The target was a TubC N-terminal docking domain-containing protein from Bacillales: MIELLSRCEREGNSLSLEGDGIRVENIAQLPANLKNEITANKNELIKALNRDLLAIENCILIGIPGTLYTWTVSRFTFAYVEYVDGEWIATRETYKPGVRTATSHKVIAKGNTFEYVFNEFVGYKNFITSNKK

The starting nanobody, numbered sequentially along its chain, was: QVQLQESGGGLVQAGGSLRLSCAASAAISIFDNMGWYRQAPGKERAAAAAAYYGGLTNAADSVKGRFTISRDNAKNTVYLQMNSLKPEDTAVYYCAAFEFSGGPLFYWGQGTQVTVSS

Co-folded model of the target and the binder:
Amino acid sequence: MIELLSRCEREGNSLSLEGDGIRVENIAQLPANLKNEITANKNELIKALNRDLLAIENCILIGIPGTLYTWTVSRFTFAYVEYVDGEWIATRETYKPGVRTATSHKVIAKGNTFEYVFNEFVGYKNFITSNKK
Amino acid sequence: QVQLQESGGGLVQAGGSLRLSCAASAAISIFDNMGWYRQAPGKERAAAAAAYYGGLTNAADSVKGRFTISRDNAKNTVYLQMNSLKPEDTAVYYCAAFEFSGGPLFYWGQGTQVTVSS
Repeated sequence: MIELLSRCEREGNSLSLEGDGIRVENIAQLPANLKNEITANKNELIKALNRDLLAIENCILIGIPGTLYTWTVSRFTFAYVEYVDGEWIATRETYKPGVRTATSHKVIAKGNTFEYVFNEFVGYKNFITSNKK
Repeated sequence: QVQLQESGGGLVQAGGSLRLSCAASAAISIFDNMGWYRQAPGKERAAAAAAYYGGLTNAADSVKGRFTISRDNAKNTVYLQMNSLKPEDTAVYYCAAFEFSGGPLFYWGQGTQVTVSS
């Protein structure tokens, strides 16, 4: 999924939602193998693009298109929504500079559907932001 | 290792405009997040705007309509056009890039000061 989106972007064939389908930028220049992969993955691409737009609508950053969304809690503390092992998980993690392993880790929510977990994640963000008043 | 260099900060009167630039030292994947964060005195660093694939962008509610982010993938550069500046926009502005491969890595620039006088 992410590799397909990345390849389309690199070829100048950026994907976007259009009605119930996918718009392909510079479609006349779209390689045949790439066209076939888009067609074969159309439904999952539409779902991924819709998740990305939902994140944008809620001021949540896209970390990995269709897959991972993030909100910066502080300089070294981040919250994520990501798809892991067949379910969506929202977590909060703290890192030391330059280290890929978190020094703390907390689950905010998890479940089968993106919408449920993402709504819990936005609720967490709003709670934290409101308590800073 | 990616290095980020900000430029374009300075002192400006309220209502004025500034344009920030951030150049990356190495090619960054188009789907790696590049954006602008800011830290006002006594506050935590917070996202201001980010740019993504397909011309998609994000901006914090407090700057929506006033700040416009753009990205030049050929130059590995992001720009932040800041219009209708307010004293509340006074902060150190940091360019950031995020890599989500093998675990998250966060790259920050050194920061550029923006001061908006009333």

All structures and binding outcomes here were computed, and none was measured in an experiment.

## Design 1: positions 58 and 103

The binder received histidine in place of Asn58 and threonine in place of Gly103. Asn58, in CDR2, had touched target Ile56 and hydrogen-bonded to the Ile60 backbone, while the backbone of Gly103, in CDR3, had bonded to target Arg100. Predicted affinity fell sharply from the starting design, which remained the reference. No reliable pose emerged to show which substitution was responsible.

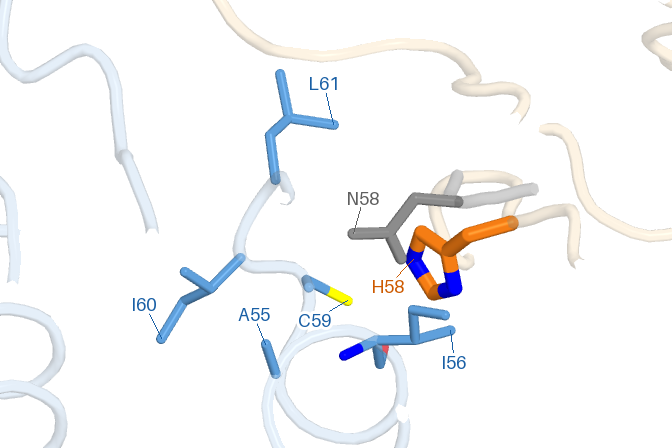
Histidine in place of Asn58 near target Ile56 and Ile60, with the old side chain gray, the new one orange and target residues blue. In every panel, a dashed line is a polar contact in that particular model; only those that persist from model to model count as bonds in the text.

## Design 2: positions 32 and 105

Lysine went in place of CDR1's Asp32, which had no consistent partner, and threonine in place of Leu105, which had rested on target Gly98 and Arg100. The pair was predicted to destabilize the complex and was dropped. The model could not place this binder with confidence, leaving the cause open.

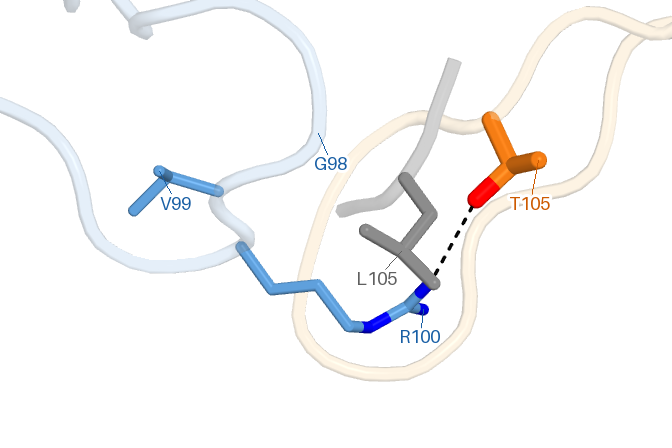
Threonine in place of Leu105, with target Gly98, Val99 and Arg100.

## Design 3: positions 33 and 54

This design had glutamate in place of Asn33 and proline in place of Gly54. Asn33 had hydrogen-bonded to the target's Ile62 backbone, and the Gly54 backbone to target Glu9. Predicted affinity dropped steeply, so the reference stood. The pose was uncertain, but neither glutamate's charged side chain nor proline's backbone can donate a hydrogen bond, which may have mattered.

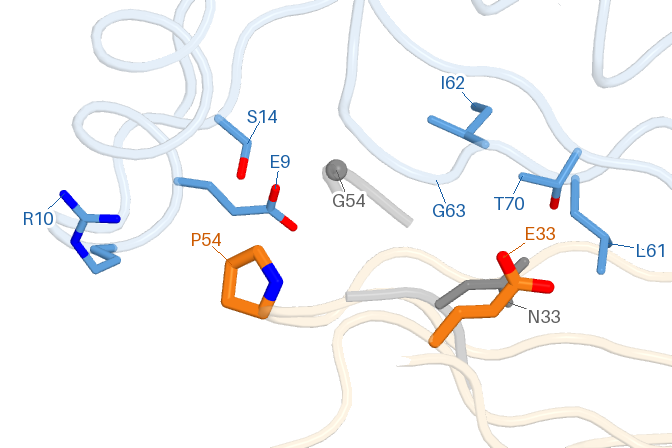
Glutamate in place of Asn33 and proline in place of Gly54, with target Glu9 and Ile62.

## Design 4: positions 52 and 104

Isoleucine was tried in place of Tyr52, and serine in place of Pro104. Tyr52 had covered target Ile56, Leu61 and Ile62 and bonded to the Ile62 backbone; Pro104 had lain against target Tyr80 and Tyr95. The substitutions were predicted to destabilize the complex severely and were discarded. There was no dependable pose, though shrinking two nonpolar contacts at once was a plausible cause.

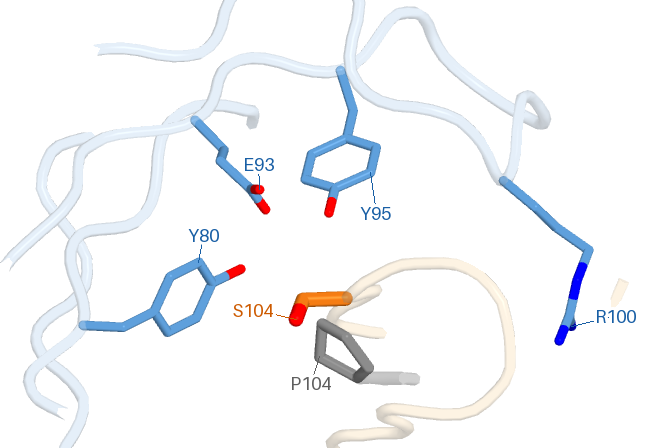
Serine in place of Pro104, with target Tyr80 and Tyr95.

## Design 5: positions 30 and 54

Serine in place of Ile30 and alanine in place of Gly54 altered two binder residues that had met target Glu9. Predicted affinity was essentially unchanged, and the reference was kept. In a shifted pose, Ser30 had no regular partner and Ala54 only grazed target Glu9 and Ser14. The original contacts seemed dispensable, or were offset by new CDR3 packing.

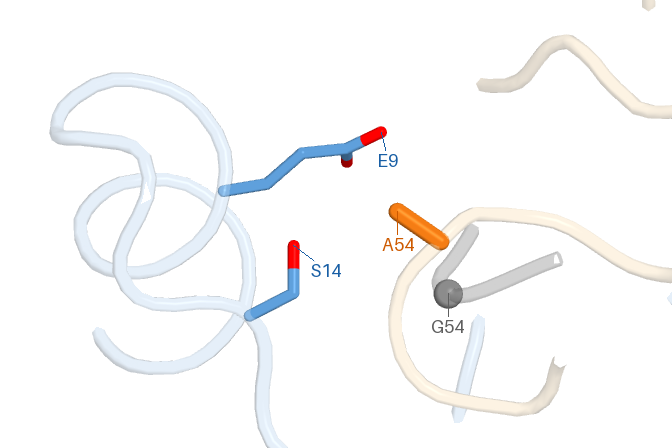
Alanine in place of Gly54, with target Glu9 and Ser14.

## Design 6: positions 102 and 105

The binder took proline in place of Gly102, which had brushed target Arg100, and threonine in place of Leu105, which had leaned on target Gly98 and Arg100. Predicted affinity held level, leaving the reference as it was. The binder shifted, and Pro102 met target Arg100 as Thr105 lost touch, perhaps an even trade.

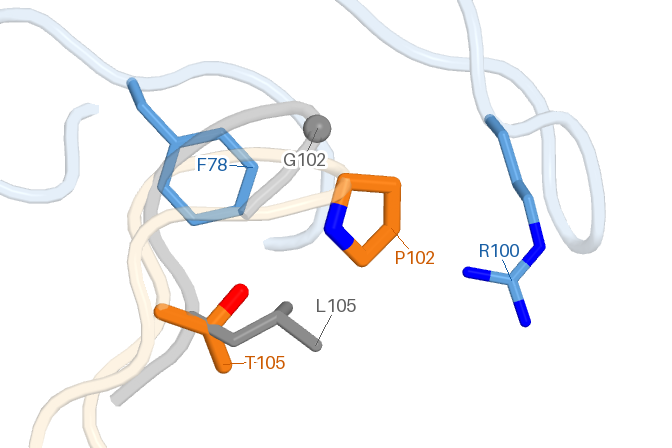
Proline in place of Gly102 and threonine in place of Leu105, near target Phe78 and Arg100, with the old binder laid onto the new pose.

## Design 7: positions 52 and 98

Next came tryptophan in place of Tyr52, which had covered target Ile56, Leu61 and Ile62, and lysine in place of Phe98, which had made no lasting contact. A large fall in predicted affinity ruled the pair out. Without a trustworthy pose, crowding by tryptophan and a poorly accommodated lysine charge both remained possible.

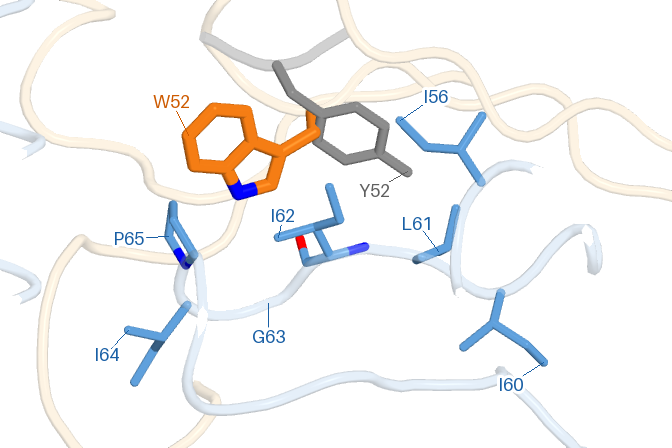
Tryptophan in place of Tyr52, laid onto the earlier pose, with target Ile56, Leu61 and Ile62.

## Design 8: positions 54 and 104

This design put phenylalanine in place of Gly54, whose backbone had bonded to target Glu9, and lysine in place of Pro104, which had touched target Tyr80 and Tyr95. It was predicted to stabilize the complex and became the reference. Phe54 lay against target Leu5, Glu9, Ser14 and Leu15, apparently filling space that glycine had left empty. Lys104 kept the contact with target Tyr80 and formed salt bridges to Glu82 and Glu93. Together these gains probably outweighed CDR3's lost backbone bonds to target Arg100.

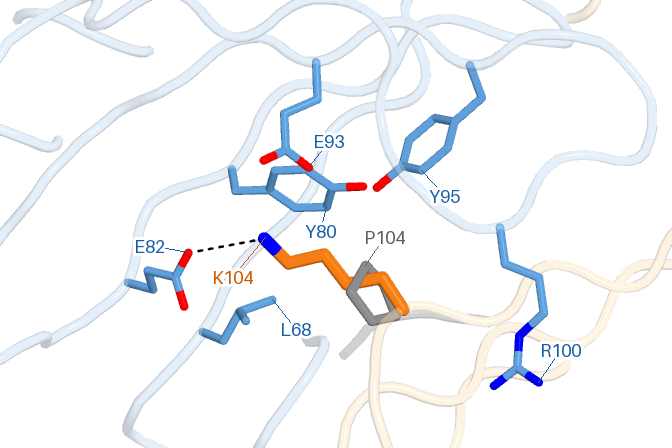
Lysine in place of Pro104, with target Tyr80, Glu82, Glu93 and Tyr95.

## Design 9: positions 58 and 102

Serine went in place of Asn58, which by then touched target Ile56 and bonded to its backbone, and proline in place of Gly102, which had no firm partner. Predicted affinity rose, and both were carried forward. Ser58 kept only the packing, Pro102 made no stable contact, and binder Glu44 reached target Ser74 while Lys104 lost its bridge to target Glu93. These contacts did not explain the gain, though proline may have stiffened CDR3 usefully.

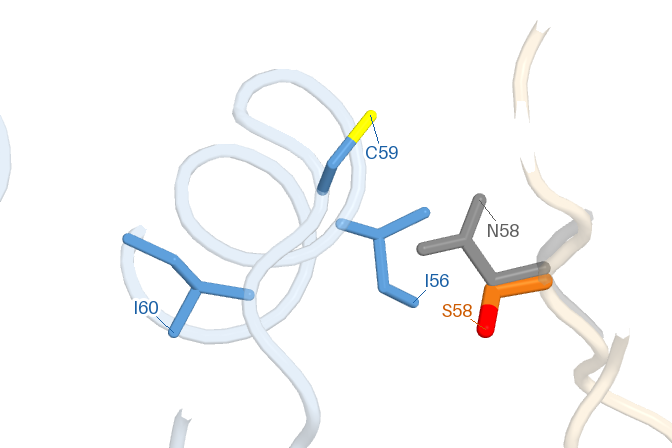
Serine in place of Asn58, with target Ile56, Cys59 and Ile60.

## Design 10: positions 33 and 106

The binder received phenylalanine in place of Asn33, which had bonded to the target's Ile62 backbone, and tryptophan in place of Phe106, which had touched target Phe78 and Tyr95. This was predicted to destabilize the complex greatly, and neither was kept. Phe33 met target Leu61, Gly63 and Thr70, while Trp106 met Thr70 and Phe78 and hydrogen-bonded to Tyr80. However, binder Ile30 and Phe31 lost contacts with target Ile2, Leu5 and Glu9. Two larger rings converging on target Thr70 may have pushed CDR1 away.

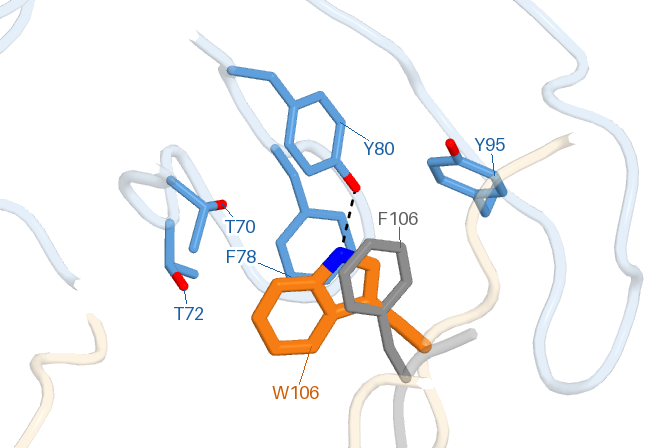
Tryptophan in place of Phe106, with target Thr70, Phe78, Tyr80 and Tyr95.

## Design 11: positions 31 and 104

Tyrosine was tried in place of Phe31, which had sat on target Ile2, Leu5 and Ser6, and proline in place of Lys104, which had touched target Tyr80. Predicted affinity fell, and design 9 remained the reference. Tyr31 touched target Ile2 and Pro65 but left Leu5 and Ser6, while Pro104 still met target Tyr80. The added hydroxyl may have suited this largely nonpolar patch poorly, and proline also removed a charge near the target's glutamates.

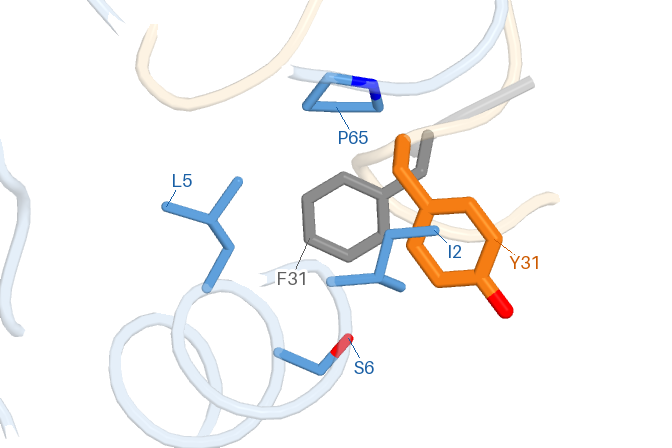
Tyrosine in place of Phe31, with target Ile2, Leu5, Ser6 and Pro65.

## Design 12: positions 33 and 100

Here the binder had arginine in place of Asn33, which had bonded to the target's Ile62 backbone, and valine in place of Phe100, which had spanned target Gly63, Ile64, Leu68, Thr70 and Tyr80. Predicted affinity plunged, and the design was set aside. No pose was convincing, but valine probably covered less surface, and arginine brought a charge toward nonpolar residues.

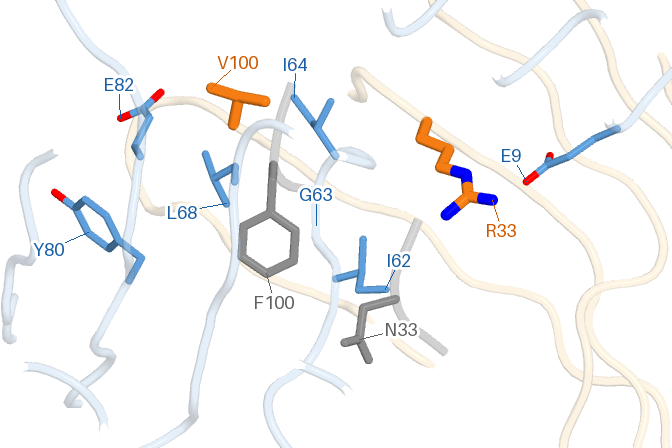
Arginine in place of Asn33 and valine in place of Phe100, with target Ile62, Ile64, Leu68 and Tyr80.

## Design 13: positions 104 and 105

Proline in place of Lys104 and arginine in place of Leu105 changed neighbors that had touched target Tyr80 and Arg100, respectively. The pair was predicted to destabilize the complex strongly, so the reference stayed. The binder adopted a different pose, with Pro104 on target Phe78 and Arg105 unpartnered. Repulsion from target Arg100 may have compounded the loss of the lysine.

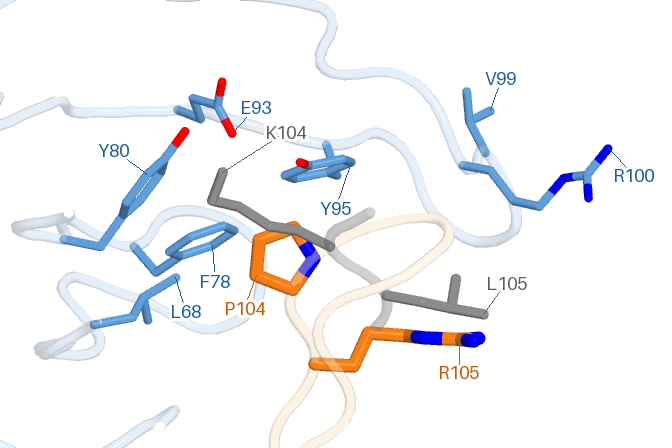
Proline in place of Lys104 and arginine in place of Leu105, with target Phe78, Tyr80 and Arg100.

## Design 14: positions 32 and 33

Phenylalanine went in place of both Asp32, which lacked a regular partner, and Asn33, which had bonded to the target's Ile62 backbone. Predicted affinity rose, making this the new reference. Phe33 settled on target Leu61 and Thr70, and Phe32 only skimmed Ile2, Gly63 and Ile64. Binder Tyr37 also reached target Leu61, although Phe100 lost some contacts. Nonpolar cover seemed to suit this surface better than the polar pair had. Phe33 was evidently acceptable here, which pointed to Trp106, or its pairing with Phe33, as the trouble in design 10.

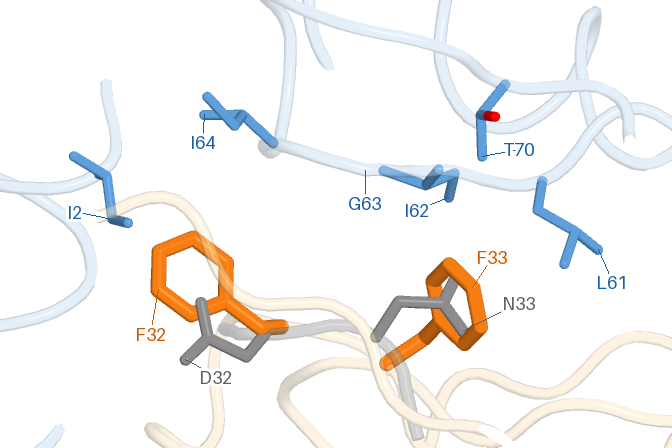
Phenylalanine in place of Asp32 and Asn33, with target Ile2, Leu61, Ile64 and Thr70.

## Design 15: positions 33 and 52

The binder took isoleucine in place of Phe33, which had touched target Leu61 and Thr70, and phenylalanine in place of Tyr52, which had touched target Ile56 and Ile62. Predicted affinity fell a long way, and both were rejected. The pose shifted, Ile33 retained only target Leu61, and Phe52 lost steady contact. The smaller side chain at 33, the missing hydroxyl at 52, or both may have unseated the binder.

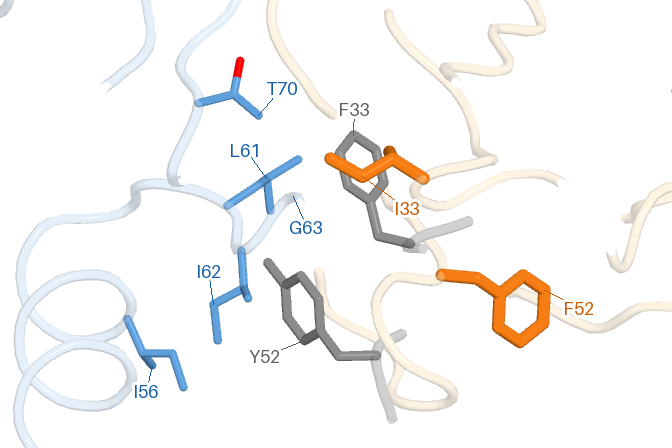
Isoleucine in place of Phe33 and phenylalanine in place of Tyr52, with target Ile56, Leu61, Ile62 and Thr70.

## Design 16: positions 100 and 101

Serine went in place of Phe100, which had rested on target Ile64 and Leu68, and alanine in place of Ser101, whose backbone had bonded to target Arg100. The substitutions were predicted to destabilize the complex and were not kept. Ser100 touched only target Ile64, and Ala101 scarcely reached Arg100. Binder Phe98 picked up target Leu68, apparently too little to make up for the lost ring and hydrogen bond.

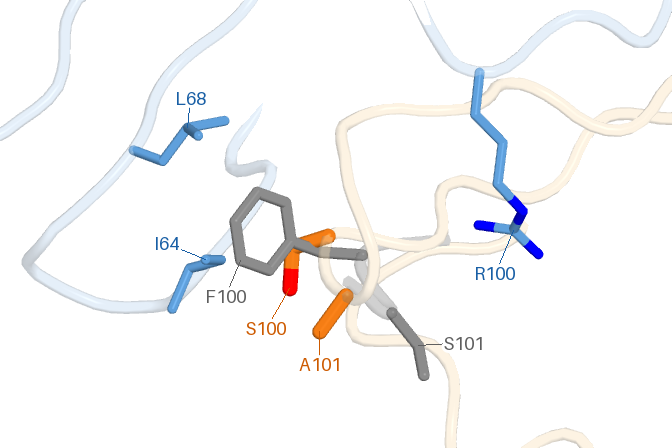
Serine in place of Phe100 and alanine in place of Ser101, with target Ile64, Leu68 and Arg100.

## What the predictions favored

Design 14 was the best overall, with a confidently modelled interface and predicted affinity far above the start. It carried Phe32, Phe33, Phe54, Ser58, Pro102 and Lys104: QVQLQESGGGLVQAGGSLRLSCAASAAISIFFFMGWYRQAPGKERAAAAAAYYFGLTSAADSVKGRFTISRDNAKNTVYLQMNSLKPEDTAVYYCAAFEFSPGKLFYWGQGTQVTVSS

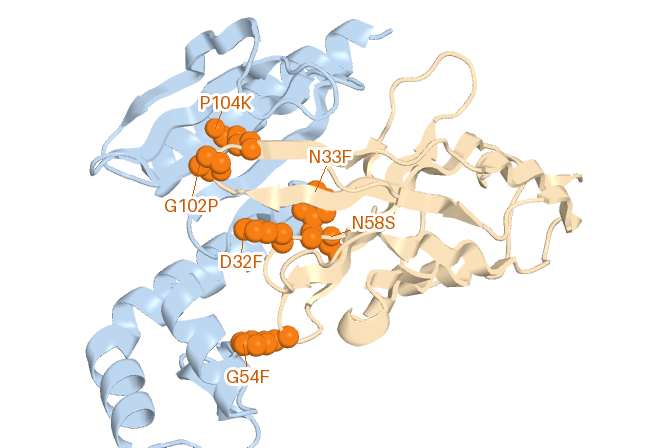
The final complex, with the target pale blue, the binder pale orange and side chains differing from the start as orange spheres.

Because substitutions came in pairs, each position's contribution remained an inference. The predictions favored aromatic side chains over the target's nonpolar surface. Binder Phe31, Tyr53 and Phe54 gathered around target Leu5, while Phe33 and Tyr52 covered the stretch at target Leu61 and Ile62. Binder Phe100 lay on target Ile64 and Leu68, and Phe106 on Thr70 and Phe78. A positive charge was favored at binder position 104, where lysine in the final model bridged both target Glu82 and Glu93. Small serine at 58 and proline at 102 were favored together, for unclear reasons.

The predictions went against every design that replaced binder Tyr52, shrank Phe100 or put a charge at 33. They also disfavored pairs containing tyrosine at 31, tryptophan at 106, or arginine at 105 beside the target's own Arg100.